User: The target is a DsbA-like protein from Erysipelothrix, and the sequence may be one domain of it.
Target sequence: MKVQVWSDFVCPFCYVGKRHLEEAIKQLDKDIEVEFMSFELDQNYVDNPDLNIHEMLAQKYNISVDEARMNNERVGSMAQSVGLNYDFDAMKYTNTFKAHKVFQYAKLKGLGNEYSEMLMDAYFSKGVYLNDLDALIEMGASIGLDAEGIKYAFESDEYGLSVRQDEQWAQMIGARGVPHFVIDDQVSLSGAQPIETFKSAIQHVETLNAQKNDSMMCTDGVCTID
Starting binder, a 91-residue minibinder: MTPEERRRAIERLRRIAEEYLRDRDDIDVSDFEEFEDEDGNLYLVADVRFKNGDRRLRFIMSASPDGEDLELAELALWWMRMFDLRDLARR

Computed backbone of the complex, before any changes:
């Protein structure tokens, strides 16, 4: 069984949703493959180092900075419930296209899930600027991802195409935003759903797969063949 | 939970699900099926058919009886609308 997850490294609900999915898999004690896919919240965002996250959100939503801060505090409290300690004051909101290109390289090397975790932790908890090539290389080195591959991917049109392909796939499966989850191409979930929702969805897909494989349907100990 | 509380929770859950599925020319969405499990979790389920490939997905949403999941989902919609200009809700 495989779960595909469309996610952006600067989306706070993507990281929470990842934790909910991981806990659901752990509680089910199942060997489930998780594949992260690229998605950008704002493909056209232009980095502005003079704005913190509260100011950026206030401008985008035409609300006060205090209101943006209050909403971010609510998001931070939710993240704490799953063991994530967001530092909104340190976050450097950024265009994520180049970070996604490096992620696509990591994914090709079998390190996509590890690198995705590192990028989100770096952004949300450590105030790392994700368009800093040296920071991306340092994180890659810690998991065995080579610097020259990262440097190439950071400016690569080829890996840029890989990012765009994942985003086009999101459109084809009806994702309106992130996180978005598709389980064995049969069930979709949008948003950081409860742990119990993920458990129920996974168990439902197992039932659907069993019906496909066996051509036999059993209900209440009664089996029939269609 | 009271019948009134249950009805309000289902209405909130339906609104959230509609924000993910609304205004799509490329999909057909069934009526939502509603049910409750033995722990009191509320579920909303629909079948989604994609017109351009006859692809089918089952869309699932749920909420626990304490309502924290609904508050989380509504906050997530607030965040998502910041990055999706197709959003209708400045109400």
């Amino acid at each position: 069984m495989k779960v595909q997850v469309w996610s952006d490294f600067v989306c706070p609900f993507c990281y929470v949703g990842k934790r909910h999915l991981e806990e659901a898999i752990k509680q089910l004690d199942k060997d489930i493959e998780v594949e992260f896919m690229s998605f950008e919240l704002d493909q056209n965002y232009v980095d502005n180092p003079d704005l913190n996250i509260h100011e950026m959100l206030a401008q985008k939503y035409n609300i006060s900075v205090d209101e943006a801060r209050m909403n971010n505090e609510r998001v931070g409290s939710m993240a704490q419930s799953v063991g994530l300690n967001y530092d909104f004051d340190a976050m450097k909101y950024t265009n994520t296209f180049k970070a996604h290109k490096v992620f696509q390289y990591a994914k090709l090397k079998g390190l996509g899930n590890e690198y995705s975790e590192m990028l989100m932790d770096a952004y949300f908890s450590k105030g790392v600027y994700l368009n800093d090539l040296d920071a991306l290389i340092e994180m890659g080195a810690s998991i065995g991802l080579d610097a020259e591959g990262i440097k190439y991917a950071f400016e690569s049109d080829e890996y840029g195409l890989s990012v765009r392909q994942d985003e086009q796939w999101a459109q084809m499966i009806g994702a309106r935003g992130v996180p978005h989850f598709v389980i064995d191409d049969q069930v979709s979930l949008s948003g950081a759903q409860p742990i119990e929702t993920f458990k129920s969805a996974i168990q439902h897909v197992e039932t659907l797969n069993a019906q496909k494989n066996d051509s036999m349907m059993c209900t209440d100990g009664v089996c029939t063949i269609d | 939970m009271t019948p009134e509380e249950r009805r309000r929770a289902i209405e909130r859950l339906r609104r959230i699900a509609e924000e993910y599925l609304r205004d799509r020319d490329d999909i057909d969405v069934s009526d939502f099926e509603e049910f409750e499990d033995e722990d009191g979790n509320l579920y909303l389920v629909a079948d989604v058919r994609f017109k351009n490939g006859d692809r089918r997905l089952r869309f699932i949403m749920s909420a626990s009886p304490d309502g924290e999941d609904l508050e989380l989902a509504e906050l997530a919609l607030w965040w998502m609308r910041m990055f999706d200009l197709r959003d209708l809700a400045r109400r």
Every structure and every outcome discussed here is computed; none has been measured. Take Ser62 first, on the binder's strand 4. Is predicted binding tighter or looser with lysine in place of Ser62?

Reply: Much looser, by prediction. In the baseline, Ser62 sits against the target's Thr197 and hydrogen-bonds to it, while its backbone bonds to the target's Gln193. With Lys62 the model gives no pose it can trust, so the fate of those contacts is unclear. A likely reason is that a long, charged side chain is hard to fit where a small one sat. The baseline keeps Ser62.

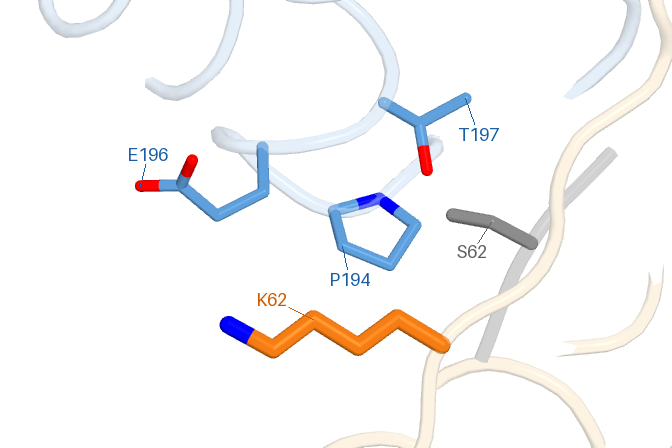
Lysine in place of Ser62, with the target's Pro194, Glu196 and Thr197; the old side chain is gray, the new one orange and the target's residues blue. These views use one predicted model apiece and draw its polar contacts as dashes; the text counts only contacts that most of the models share.

User: Could tryptophan in place of Met61, the neighbour on strand 4, give the binder a tighter hold on the target?

Reply: Yes, a tighter hold is predicted. Met61 only rests against the target's Gln193. Trp61 instead hydrogen-bonds to the target's Ser190, and the binder's Tyr20 gains contacts with Arg176 and His180 of the target. Perhaps tryptophan helps because it is both large and able to hydrogen-bond, which methionine's side chain does poorly. Trp61 joins the baseline.

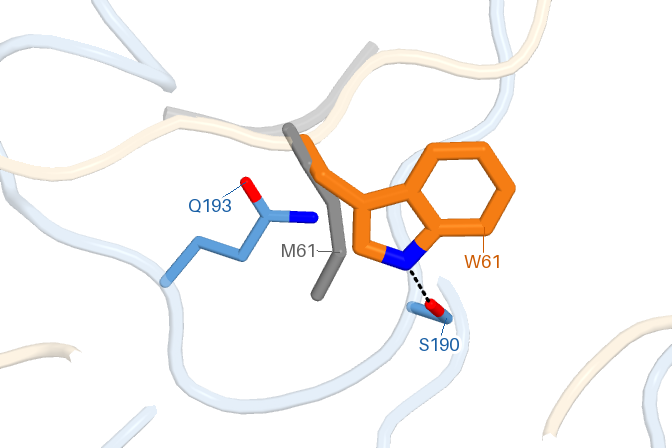
Tryptophan in place of Met61, with the target's Ser190 and Gln193.

User: Tyr20, on helix 1, now touches more of the target. Is the predicted effect of leucine in place of Tyr20 on affinity positive, negative, or null?

Reply: Null, or close to it. Tyr20 lies against the target's Ala175, Arg176, His180 and Ser190, with hydrogen bonds to His180 and to the backbone of Arg176. Leu20 keeps only faint contact with this patch, and Trp61 loses its bond to Ser190. From losses like these one would have expected a clear drop in predicted affinity, so the contacts don't explain the result. The baseline keeps Tyr20.

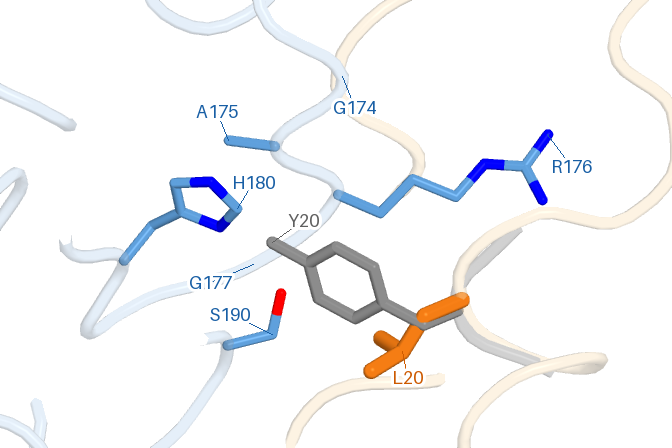
Leucine in place of Tyr20, with the target's Ala175, Arg176, His180 and Ser190.

User: In what direction, if any, would lysine in place of Leu75, on helix 2, move predicted binding?

Reply: Downward. Leu75 packs against the target's Arg74 and Val75. Lys75 loses that packing and puts a positive charge near Arg74, which is also positive. Repulsion between the two, along with the lost greasy contact, probably accounts for the predicted drop. Leu75 stays in the baseline.

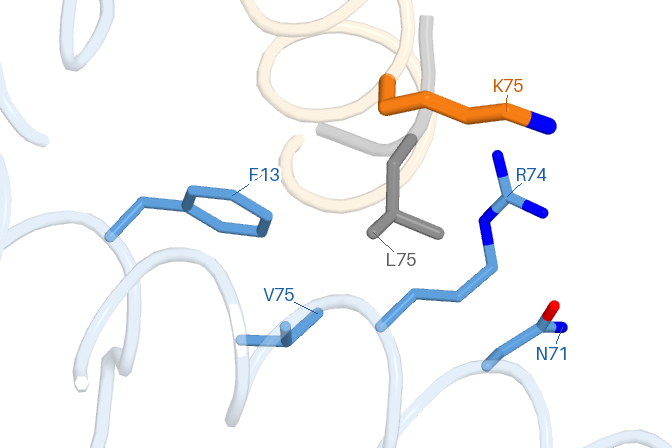
Lysine in place of Leu75, with the target's Phe13, Asn71, Arg74 and Val75.

User: Back to position 62, this time with an uncharged side chain. How would you characterise the predicted effect of leucine in place of Ser62?

Reply: Strongly unfavourable: binding is expected to suffer badly. Leu62 does find neighbours, packing against the target's Pro194, Glu196 and Thr197, but the hydrogen bonds Ser62 made to Thr197 and, through its backbone, to Gln193 are gone. Since lysine is also predicted to do badly here, bulk looks like a problem whether or not it carries charge. The baseline is unchanged.

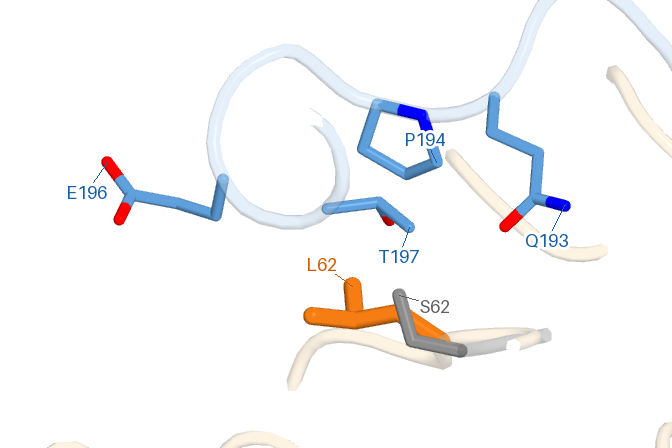
Leucine in place of Ser62, with the target's Gln193, Pro194, Glu196 and Thr197.

User: Arg58 is on the same strand. Tighter or looser predicted binding after isoleucine in place of Arg58?

Reply: Looser. Arg58 pairs backbone to backbone with the target's Gln186 and Ser188, and its side chain hydrogen-bonds to the target's His204. Ile58 keeps the backbone pairing but loses the bond to His204, which a purely greasy side chain cannot make. That loss is the likeliest cause. Arg58 stays.

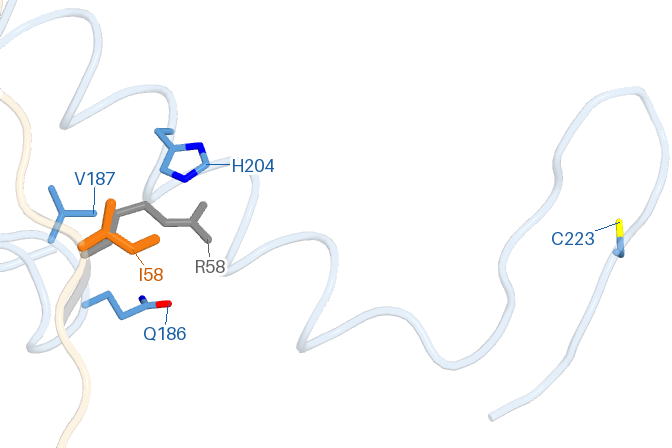
Isoleucine in place of Arg58, with the target's Gln186, Val187 and His204.

User: Could a double mutant, with alanine in place of Val45 on strand 3 and serine in place of Arg58, hold the target more tightly?

Reply: No, a looser hold is predicted. Val45 has no steady contact with the target, and neither does Ala45. Ser58 keeps the backbone pairing with Gln186 and Ser188 but, like Ile58, loses the bond to His204, perhaps because serine is too short. The two mutations came together, so the predicted drop can't be pinned on either one, though it agrees with the isoleucine mutant. The baseline keeps both original residues.

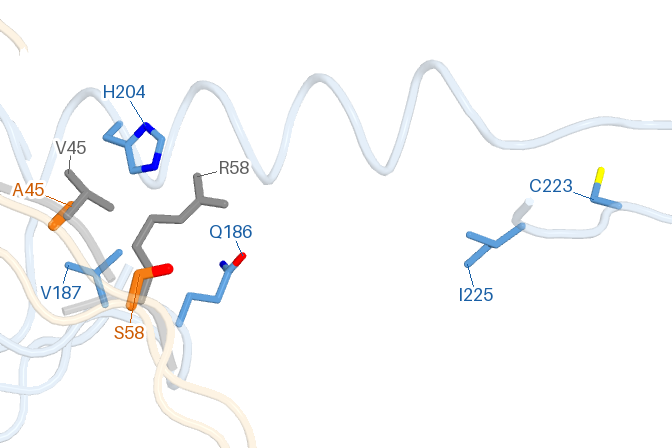
Serine in place of Arg58, made together with alanine in place of Val45, with the target's Gln186, Val187 and His204.

User: On helix 2, is the predicted effect of asparagine in place of Met80 on affinity positive, negative, or null?

Reply: Positive. Met80 has only a glancing contact with the target's Arg176. Asn80 packs against Gly177 and Val178, and its side chain hydrogen-bonds to the backbone of Val178. The binder's Glu71 also gains a salt bridge with the target's Arg74. A polar side chain that can bond to exposed backbone seems a plausible reason for the predicted gain. Asn80 joins Trp61 in the baseline.

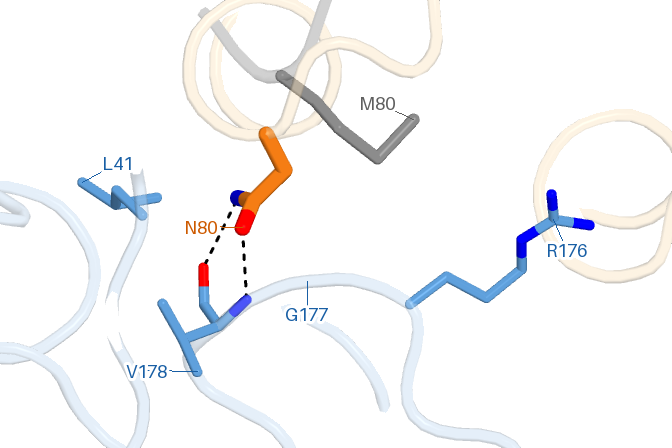
Asparagine in place of Met80, with the target's Leu41, Arg176, Gly177 and Val178.

User: In what direction, if any, would phenylalanine in place of Tyr43, on strand 3, move predicted binding?

Reply: No clear direction; it stays about where it was. Tyr43 hydrogen-bonds to the target's Ser200. Phe43 can't, but it packs against Thr197 and Ser200, and the aromatic contact may make up for the lost bond. The baseline keeps Tyr43.

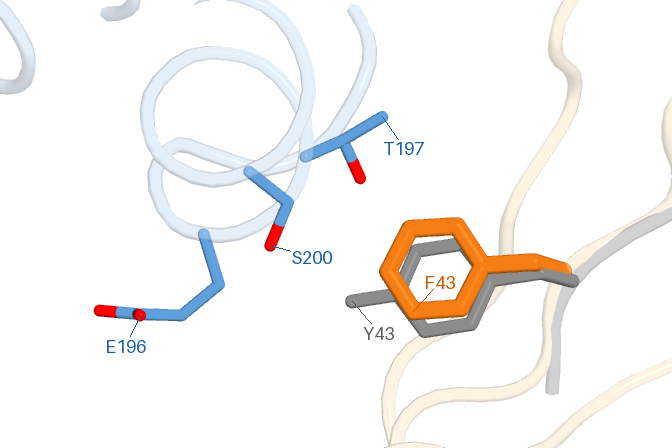
Phenylalanine in place of Tyr43, with the target's Glu196, Thr197 and Ser200.

User: Characterise the predicted effect of serine in place of Leu72, on helix 2.

Reply: Neutral: predicted binding is essentially unaltered. Leu72 packs against the target's Met78, and the smaller, more polar Ser72 still touches it. This spot seems to ask little of its side chain. Leu72 stays.

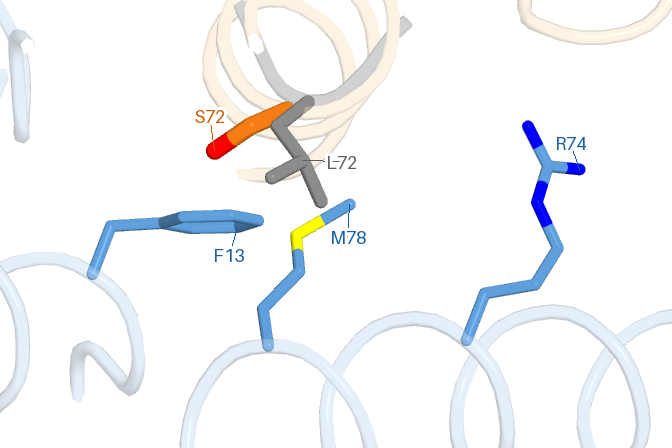
Serine in place of Leu72, with the target's Phe13, Arg74 and Met78.

User: Now a pair: alanine in place of Arg22, in a loop, and glycine in place of Ser62. Tighter or looser predicted binding?

Reply: Much tighter. Position 22 bonds to the target's Arg176 through its backbone, and Ala22 keeps that bond. Gly62 gives up the side-chain contacts with Thr197 but bonds to Gln193 through its backbone. Nearby, the binder's Asn41 now packs against Glu196 and Tyr43 against Thr197. Removing a positive side chain near Arg176 and freeing space at position 62 could each help, but the pair was never split, so neither gets the credit. Both mutations enter the baseline.

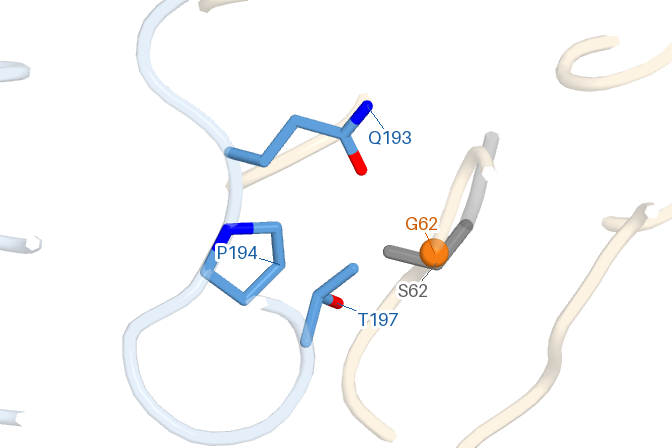
Glycine in place of Ser62, made together with alanine in place of Arg22, with the target's Gln193, Pro194 and Thr197.

User: Could phenylalanine in place of Asn80 give the binder a tighter predicted hold?

Reply: No, the hold stays similar. Phe80 trades the hydrogen bond to Val178's backbone for packing against the target's Cys11, Phe13, Leu41 and Val178, while Tyr20 loses its contacts with Ala175 and Arg176. Greasy packing may roughly offset what is lost. The baseline keeps Asn80.

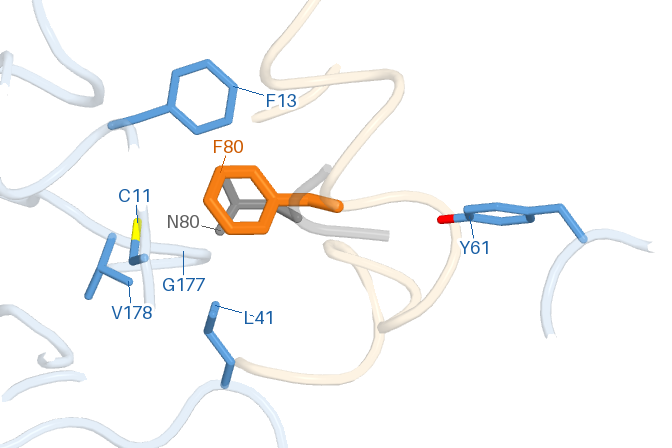
Phenylalanine in place of Asn80, with the target's Cys11, Phe13, Leu41 and Val178.

User: Another pair: phenylalanine in place of Tyr20 and leucine in place of Phe50, on strand 3. Is the predicted effect on affinity positive, negative, or null?

Reply: Null. Phe20 still packs against the target's Arg176, His180 and Ser190 but loses the side-chain hydrogen bonds. Leu50 keeps Ile173 and lets go of Met172 and Gly174. Both replacements stay greasy, which may be why little changes, though opposing effects could also cancel. Neither is carried forward.

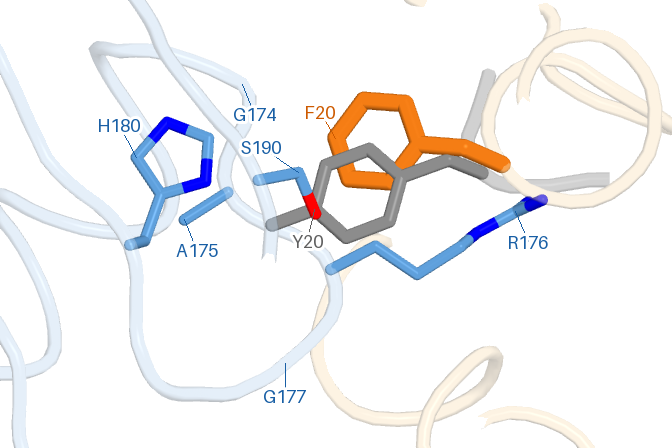
Phenylalanine in place of Tyr20, made together with leucine in place of Phe50, with the target's Ala175, Arg176, His180 and Ser190.

User: In what direction, if any, would asparagine in place of Arg24, a loop residue, together with glutamine in place of Leu72 move predicted binding?

Reply: None to speak of. Arg24's side chain hydrogen-bonds to the backbone of the target's Gln171; Asn24 loses that bond and only grazes Gly174 and Arg176. Leu72 packs against Phe13 and Met78, and Gln72 keeps just Met78. The contacts point to a loss that the prediction doesn't show. The baseline stands.

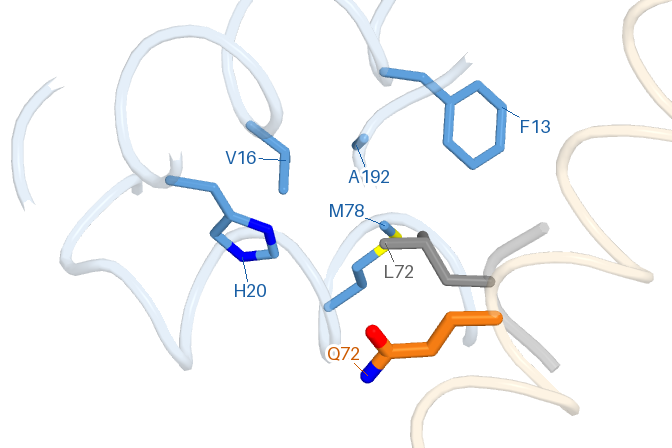
Glutamine in place of Leu72, made together with asparagine in place of Arg24, with the target's Phe13 and Met78.

User: And on helix 2, how would you characterise the predicted effect of isoleucine in place of Asp69 with leucine in place of Arg81?

Reply: Unfavourable: binding is expected to weaken. Ile69 still packs against the target's Pro194 and adds Gln193. Arg81 packs against the target's Tyr61 and bonds to it through its backbone, whereas Leu81 has no steady contact at all. The loss at position 81 is the more visible change, but the pair doesn't show which mutation is responsible. The baseline keeps Asp69 and Arg81.

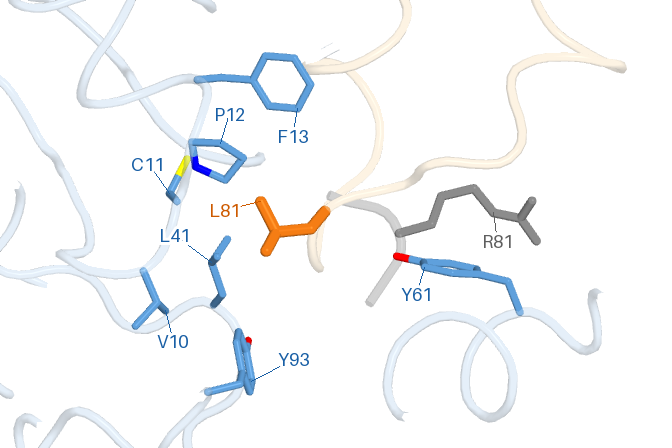
Leucine in place of Arg81, made together with isoleucine in place of Asp69, with the target's Phe13, Leu41 and Tyr61 and the old binder laid onto the new pose.

User: Which design is the best overall, then?

Reply: The one carrying Ala22, Trp61, Gly62 and Asn80, which is predicted to bind far more tightly than the starting design.
Best design: MTPEERRRAIERLRRIAEEYLADRDDIDVSDFEEFEDEDGNLYLVADVRFKNGDRRLRFIWGASPDGEDLELAELALWWNRMFDLRDLARR

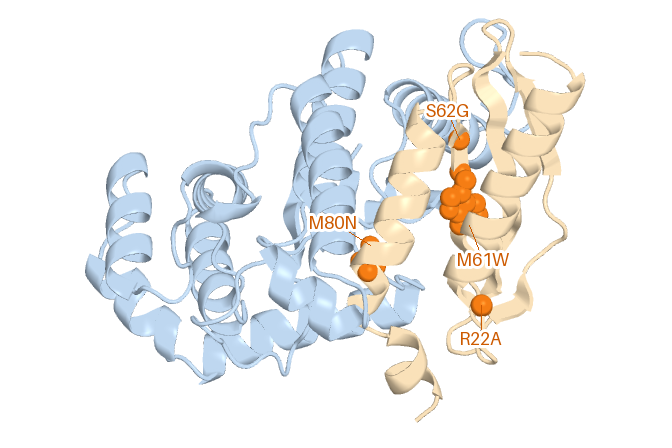
The whole complex of the best design, with the target pale blue, the binder pale orange and the side chains that differ from the start as orange spheres.

User: What does this target want from a binder?

Reply: On strand 4, the predictions favor arginine at position 58, where it reaches the target's His204; both mutants lacking it are predicted to bind less tightly, though one also changed Val45. They favor tryptophan over methionine at 61. Its bond to Ser190 disappears in two mutants predicted to be neutral, however, so that bond may not be the whole reason. At 62, beside Gln193 and Thr197, they favor something small: lysine and leucine both come out much worse, while glycine appears in the largest predicted gain, shared with Ala22.

On helix 2, position 75 suits a greasy side chain against Arg74 and Val75, and a positive charge there is best avoided. Position 80 prefers asparagine to methionine, with phenylalanine about as good as asparagine. Changing Asp69 and Arg81 together is costly in the predictions, so both are safer kept until they are tested apart.

Other positions look forgiving. Tyr20, Tyr43 and Leu72 each accept a replacement with little predicted change, and Arg24 and Phe50 do so in pairs. The binder's Trp78 and Trp79 cover the target's Phe13, Leu57 and Tyr61, but neither was varied, so their importance is still an open question.